# Minibinder variants against a Capnocytophaga alpha/beta hydrolase

The target is an alpha/beta hydrolase from Capnocytophaga.

Target sequence: MFCTFALIMKILYLHGLDSYLQDDRRAVLTPYGEIFAPTIDYRNAPNLFAELQKEYAEVDVLIGSSLGGLIVYYLAQKLGKPCLLFNPALTYRHEVPFNTQPNLNYRAYMQIVIGLQDDVITPWESLSVLREDMSPQQNIEIHLLNTMAHTYPIEIFEKEVKEFFEVKGGSHTGR

Starting binder sequence: MSNKKPFFTIIFAKYQAPPGEDPPFDPEVIRIIAEIFFLPGVKVEIRVERDPSYSTEKLIGYLLRIKIFKED

Co-folded model of the target and the binder:
């Protein structure tokens, strides 16, 4: 007996520096699809972007936090896929060993969650990068959360994930 | 009625206040956002919306939403 496989999303999740996809956050994502969440040693991954692009070309959506959010920001634009970013490390875009060029033709939905209490990734510099990189035709939504810091509780992760998959264009709900 | 497509939608912060009291918004945050996005041909629209997920029996939850539009 075959399940309805056409409804199962493939989700790439990229964690931040010295982290991983924790069990409680994985449980939030599981209802929405199949989760690919490699644990990456960012300090020893000189070809990371090209390898991710090759290995994960067929994912449907990309999610990333902090450094993983910076990588997903560019990778999602390269693949033309929707993405959800948490405190993406945009201010560090010149310190990564790969091409950090935005794609002005990107039309997939991008949801960007920025904590105004983040003292690691400066929210105002992140907004300035987004203002420079984006064009009016793109489908981008920026969520500024006054109570969110660089680390954030599971409740914020769950709410933003739910909005992404169930309300916005991160799943078949926008189709 | 929406007769233009927003450039961005920004969800601000969630607040609670008793009925009849203004939510405690941070005008410094609003000013900084306006400075970053304040360019010719761009309008900024600020809305206070109810947020039922923050509401209690005695407190009304609010969301400050900033929308940025391209003129013409």
């Amino acid at each position: 007996m075959f399940c309805t496989f056409a409804l199962i999303m493939k989700i790439l999740y990229l964690h931040g520096l010295d982290s991983y996809l924790q069990d409680d956050r994985r449980a939030v994502l599981t209802p929405y699809g199949e989760i690919f969440a490699p644990t990456i040693d960012y300090r020893n991954a000189p070809n990371l972007f090209a390898e991710l692009q090759k290995e994960y070309a067929e994912v449907d959506v990309l999610i990333g936090s902090s450094l993983g959010g910076l990588i997903v920001y560019y990778l999602a634009q390269k693949l033309g896929k929707p993405c959800l970013l948490f405190n993406p490390a945009l201010t560090y875009r010149h310190e990564v060993p790969f091409n950090t060029q935005p794609n002005l033709n990107y039309r997939a939905y991008m949801q960007i969650v920025i904590g105004l209490q983040d003292d690691v990734i400066t929210p105002w510099e992140s907004l300035s990068v987004l203002r420079e990189d984006m064009s009016p035709q793109q489908n981008i939504e920026i969520h500024l959360l006054n109570t969110m810091a660089h680390t954030y509780p599971i409740e914020i992760f769950e709410k933003e994930v739910k909005e992404f998959f169930e309300v916005k264009g991160g799943s078949h709900t926008g189709r | 009625m929406s007769n233009k497509k927003p450039f961005f939608t920004i969800i601000f912060a969630k607040y609670q206040a008793p009925p009849g009291e203004d939510p405690p918004f941070d005008p410094e945050v609003i000013r900084i956002i306006a400075e970053i996005f304040f360019l010719p041909g761009v309008k900024v629209e600020i809305r206070v919306e109810r947020d039922p997920s923050y509401s209690t029996e005695k407190l009304i939850g609010y969301l400050l939403r900033i929308k940025i539009f391209k003129e013409d």

All structures and changes in binding described here are computed predictions, not measurements.

## Trial 1: F12L+I36L

The starting binder is the first template. Its F12, on the first strand, grazes target L144 and N146, while its helix residue I36 rests on target W124 and L127. What does F12L+I36L do?

Computed binding goes up, and this variant becomes the template. L12 packs against target L144, while L36 keeps target L127 and adds a backbone hydrogen bond to target R131. Leucine may fit these nonpolar spots more comfortably, but neither mutation can be credited alone.

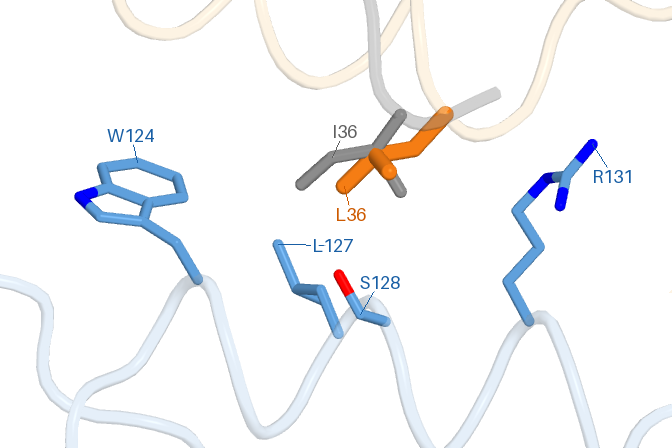
I36L beside target W124, L127, S128 and R131, with the old side chain gray, the new one orange and target residues blue. Throughout, dashed lines are the polar contacts of just the one model drawn; a bond that most other predictions lack is treated as absent in the text.

## Trial 2: I11S+L39W

Binder strand residue I11 lies against target E141 and H143 and pairs its backbone with target I142 and L144. Binder loop residue L39 touches target R131. How does I11S+L39W compare?

It is a far poorer predicted binder, with no reliable placement on the target, so the template stays. Serine may weaken the strand pairing, or tryptophan may crowd the loop.

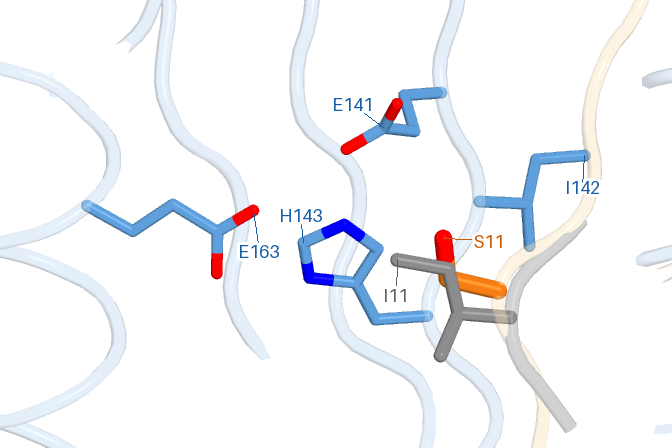
I11S with target E141, I142, H143 and E163.

## Trial 3: L36P+E71S

In the binder's helix, L36 contacts target L127 and R131, whereas its loop residue E71 has no lasting contact. What follows from L36P+E71S?

Computed binding goes down sharply, and neither mutation is kept. No dependable complex emerges. Proline is the likelier cause, since it lacks the amide hydrogen that helical hydrogen bonding uses, but this pair cannot establish that.

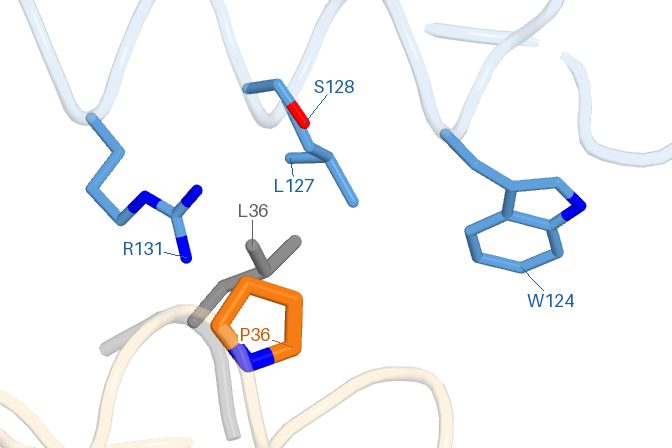
L36P with target W124, L127, S128 and R131.

## Trial 4: K5M+F37Y

The binder's loop residue K5 touches target N139, and its helix residue F37 sits against target L127 and R131. Is K5M+F37Y expected to help or hurt?

It is expected to hurt, and the template is unchanged. Neither new residue holds a steady target contact, although binder I10 gains a backbone hydrogen bond with target I140. Tyrosine's hydroxyl may be awkward to bury, but losing the lysine contact could also matter.

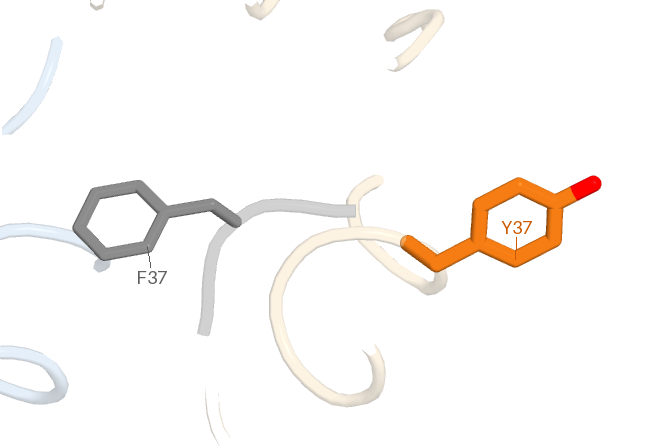
F37Y, with the old binder laid onto the new pose.

## Trial 5: L36P

Binder L36 still rests on target L127 and hydrogen-bonds through its backbone to target R131. What does L36P do alone?

The variant is predicted to bind far worse, has no trustworthy pose and is set aside. Proline is thus enough to cause a loss like that in trial 3, probably by distorting the helix and removing leucine's packing.

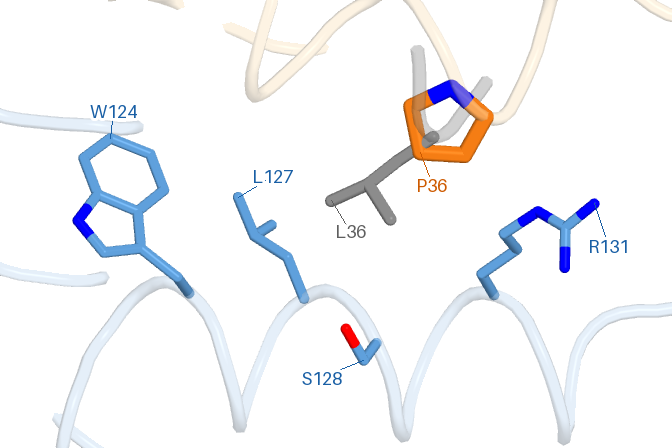
L36P laid onto the earlier design's pose, with target W124, L127, S128 and R131.

## Trial 6: Y15F+I32K

Y15, on the binder's second strand, touches target N146, and I32, on its helix, touches target W124. How does Y15F+I32K fare?

The modelled interface improves greatly, and both mutations enter the template. F15 and K32 keep the same partners. Binder I10 gains a backbone hydrogen bond with target I140, binder L36 reaches target S128, and binder Y54 hydrogen-bonds to target N146. Lysine can lay its hydrocarbon stem on a tryptophan ring while leaving its charge exposed, which may suit this site, though the two mutations' shares are unknown.

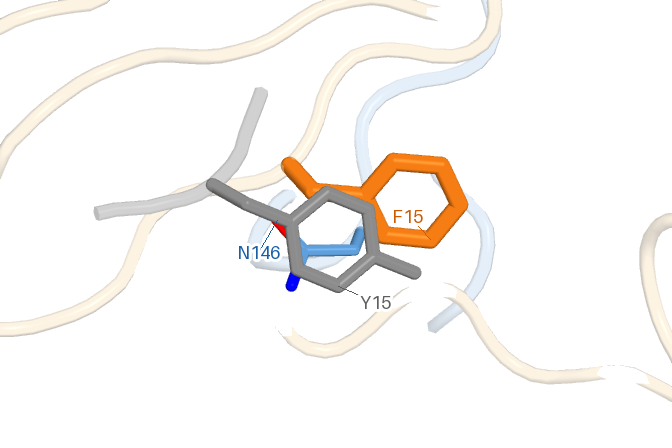
Y15F with target N146.

## Trial 7: I11L+L12R

In this template, the binder's first strand sits differently along the target. Its I11 packs against target I142 and L144, while its L12 pairs with their backbones and touches target E141 and H143. What comes of I11L+L12R?

This is a much poorer predicted binder, with no convincing bound arrangement, and the template stands. Leucine favors strands less than isoleucine does, and arginine brings bulk and charge into the paired segment, so either could upset it.

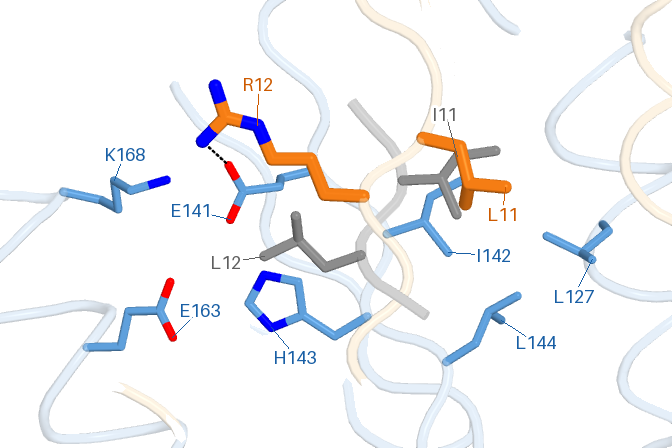
I11L+L12R with target L127, E141, I142, H143, L144, E163 and K168.

## Trial 8: F8Q+I33V

Binder strand residue F8 only brushes target Q138, while binder helix residue I33 rests on target L144. Which way does F8Q+I33V move computed binding?

It goes down steeply, so both mutations are dropped. Q8 still brushes target Q138, but V33 scarcely reaches target L144. Binder V29 loses target L116, and binder Y54 loses its hydrogen bond to target N146. The shorter valine may leave a gap under the helix, and removing the aromatic ring may loosen the binder's own packing.

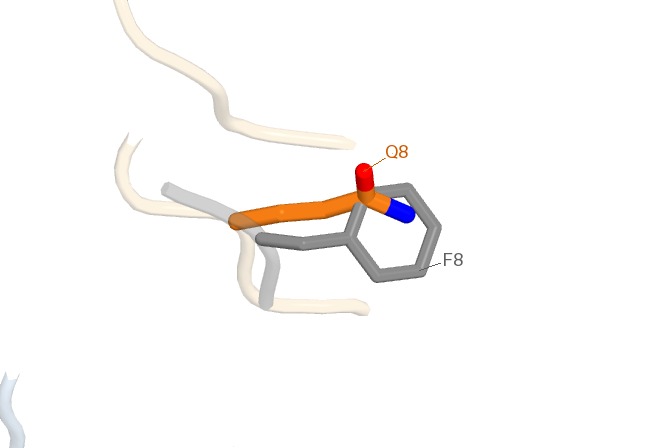
Close-up of F8Q on the binder.

## Trial 9: K32E

On the binder's helix, K32 lies against target W124. What happens when K32E reverses its charge?

The variant is predicted to bind far worse and cannot be placed with confidence, so K32 stays. Isoleucine and lysine both pack here, which suggests that a positive charge is not essential. Glutamate probably offers too little nonpolar surface and puts a negative charge by an electron-rich ring.

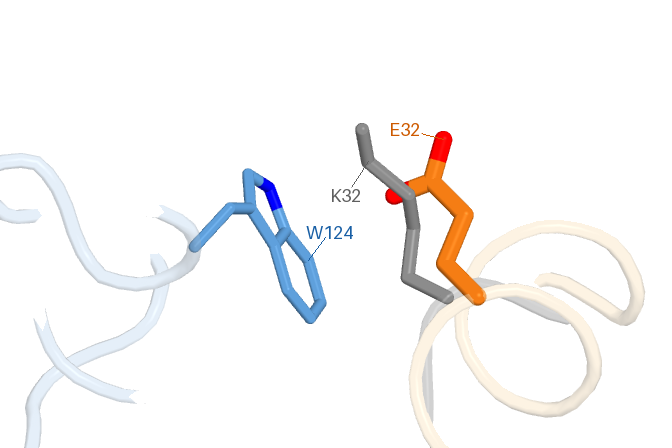
K32E with target W124.

## Trial 10: A13W+F37Q

Binder strand residue A13 makes only glancing contact with target L144, while binder F37 covers target L127, R131 and M134. What is the effect of A13W+F37Q?

The modelled interface deteriorates badly, and the template is retained. W13 reaches target L116, W124 and L144, but Q37 has no steady partner. Binder V29, I33 and L36 also lose target L116, L144 and L127, respectively. Tryptophan may take space the helix needs, while glutamine gives up a broad nonpolar contact.

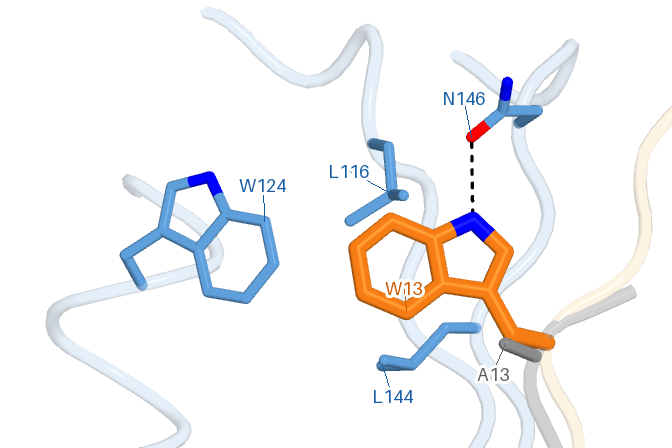
A13W with target L116, W124, L144 and N146.

## Trial 11: F37D

The ring of binder F37 remains against target L127, R131 and M134. How does F37D perform alone?

It is expected to hurt severely, gives no reliable pose and is not kept. Aspartate might seem a partner for the target's arginine, but this patch appears to need nonpolar coverage. That reading also fits the lost contacts of tyrosine and glutamine here.

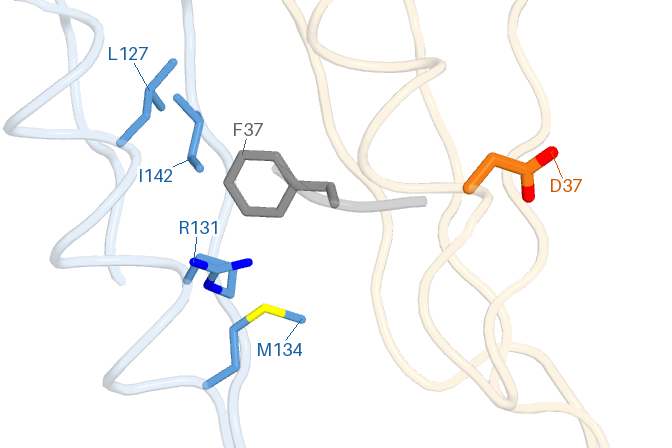
F37D laid onto the earlier design's pose, with target L127, R131, M134 and I142.

## Trial 12: T9Y+I10R

On the binder's first strand, T9 hydrogen-bonds to target Q138, and I10 touches target E141 and pairs with the backbones of target I140 and I142. What does T9Y+I10R bring?

Computed binding goes down a long way, leaving the template as it is. Y9 meets target M134, while R10 hydrogen-bonds to target N139 and keeps backbone pairing only with target I142. Binder F37 loses target M134, and binder Y54 loses target N146. Tyrosine may compete with F37, and arginine may weaken the strand pairing.

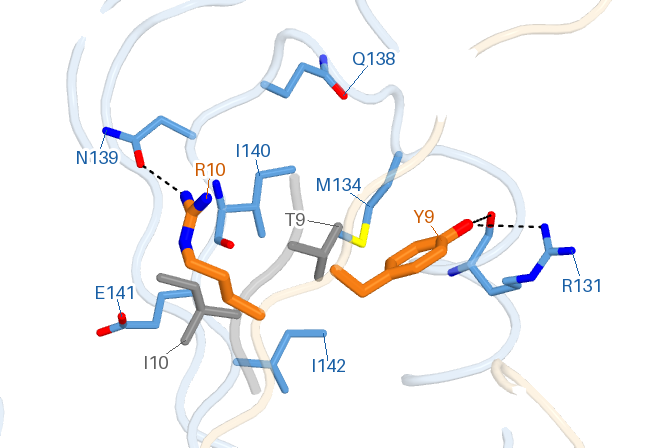
T9Y+I10R with target R131, M134, Q138, N139, I140, E141 and I142.

## Trial 13: V29L

Binder helix residue V29 nestles against target L116 and W124. What difference does the extra carbon of V29L make?

The result is a far poorer predicted binder, so valine stays. L29 keeps both partners, and binder F8 gains contacts with target P136 and Q138. However, binder I33 loses target L144, binder F37 loses target L127, and binder K14 loses its salt bridge to target E160. The added bulk may lever the rest of the helix out of position.

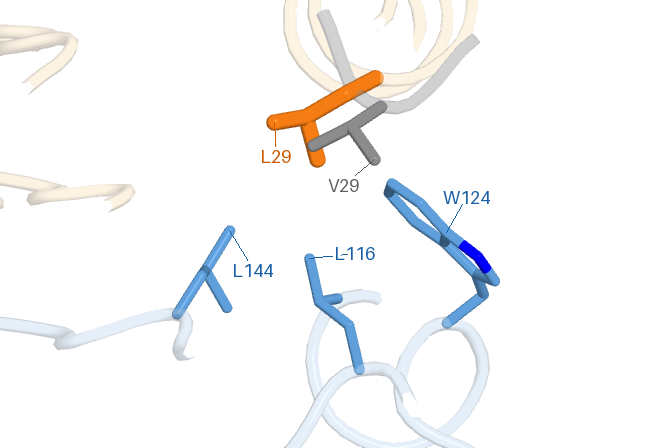
V29L with target L116, W124 and L144.

## Trial 14: K14G

Binder loop residue K14 packs against target H143 and L145, pairs its backbone with target L144 and N146, and forms salt bridges with target E160 and E163. What does K14G do?

The variant is predicted to bind far better and becomes the template. G14 merely skims target N146 and T147, and the pose shifts. Binder F7 gains target Q138 and a backbone hydrogen bond with target I140, which binder F8 now also touches. Binder I10 gives up target E141 and its backbone pairing with target I140 and I142.

The local contacts do not explain the gain. Glycine's flexibility may let the strand settle into a more favorable alignment.

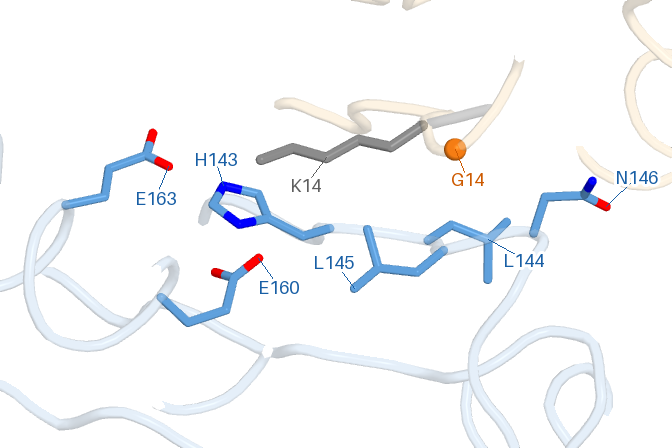
K14G with target H143, L144, L145, N146, E160 and E163.

## Trial 15: L12M+L39A

The binder's strand residue L12 rests on target L144, and its loop residue L39 on target R131. How does L12M+L39A compare?

The modelled interface deteriorates, and both leucines stay. M12 still meets target L144, but A39 has no steady contact. Binder K5, L36 and Y54 gain target N139, S128 and K159, respectively, while binder F7 loses target Q138 and both F7 and F8 lose target I140. Alanine is probably too short to reach the arginine, though methionine may share responsibility.

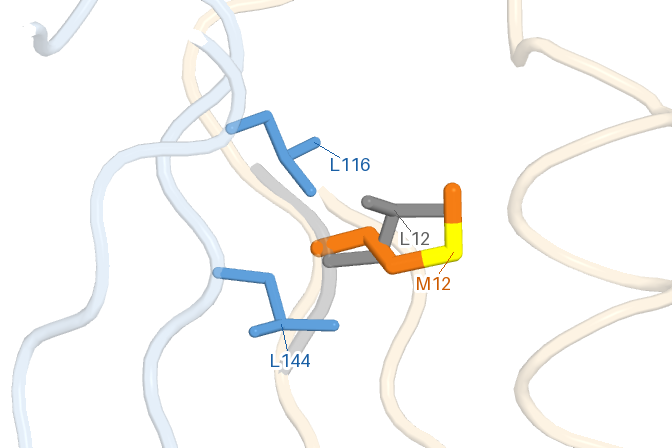
L12M with target L116 and L144.

## Trial 16: I10L

Binder strand residue I10 now packs against target I142. Does I10L, which only moves a branch in the side chain, matter?

Computed binding goes down, and isoleucine is kept. L10 still touches target I142, binder K5 gains a hydrogen bond to the backbone of target Q138, and binder L36 reaches target S128. Meanwhile, binder F7 loses target Q138 and I140, and binder I68 loses target M134. Branching close to the backbone may hold the strand in better shape.

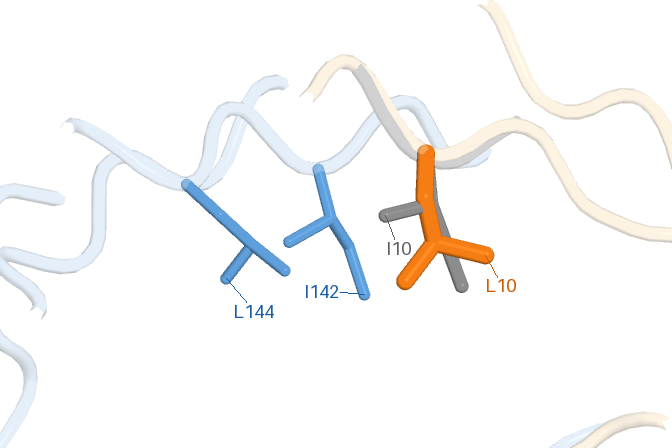
I10L with target I142 and L144.

## What this target wants from a binder

The best design is the trial 14 variant, which carries F12L+K14G+Y15F+I32K+I36L and is predicted to bind far better than the start.

Final sequence: MSNKKPFFTIILAGFQAPPGEDPPFDPEVIRKIAELFFLPGVKVEIRVERDPSYSTEKLIGYLLRIKIFKED

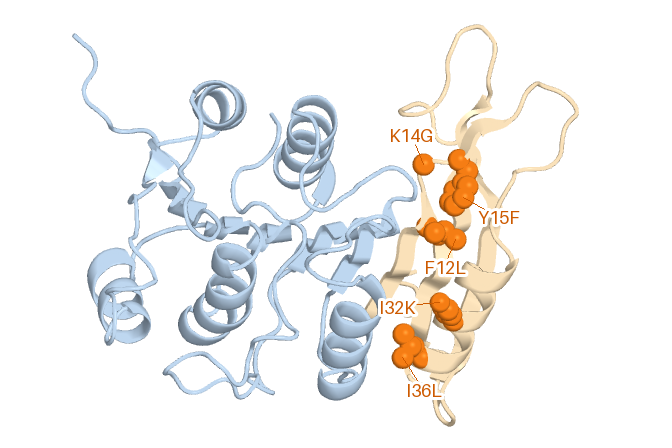
The final complex, with the target pale blue, the binder pale orange and side chains that differ from the start as orange spheres.

The predictions favor a binder strand whose T9, I11 and A13 pair backbone to backbone with the target from I140 to N146. Nonpolar side chains support it: binder F7 and F8 around target M134, binder I10 on target I142, and binder L12 on target L144. At binder position 14, glycine is favored over a lysine that makes salt bridges.

They also favor a closely fitted helix. Compact V29, long-stemmed K32 and nonpolar I33 gather on target W124, while binder L36, F37 and the loop's L39 cover the patch formed by target L127, R131 and M134.

Single mutations argue against proline at binder position 36, acidic residues at 32 or 37, and leucine at 10 or 29. Paired mutations suggest, less certainly, avoiding polar replacements at 8, 10 to 12 and 37, a bulky ring at 13, and shorter side chains at 33 or 39.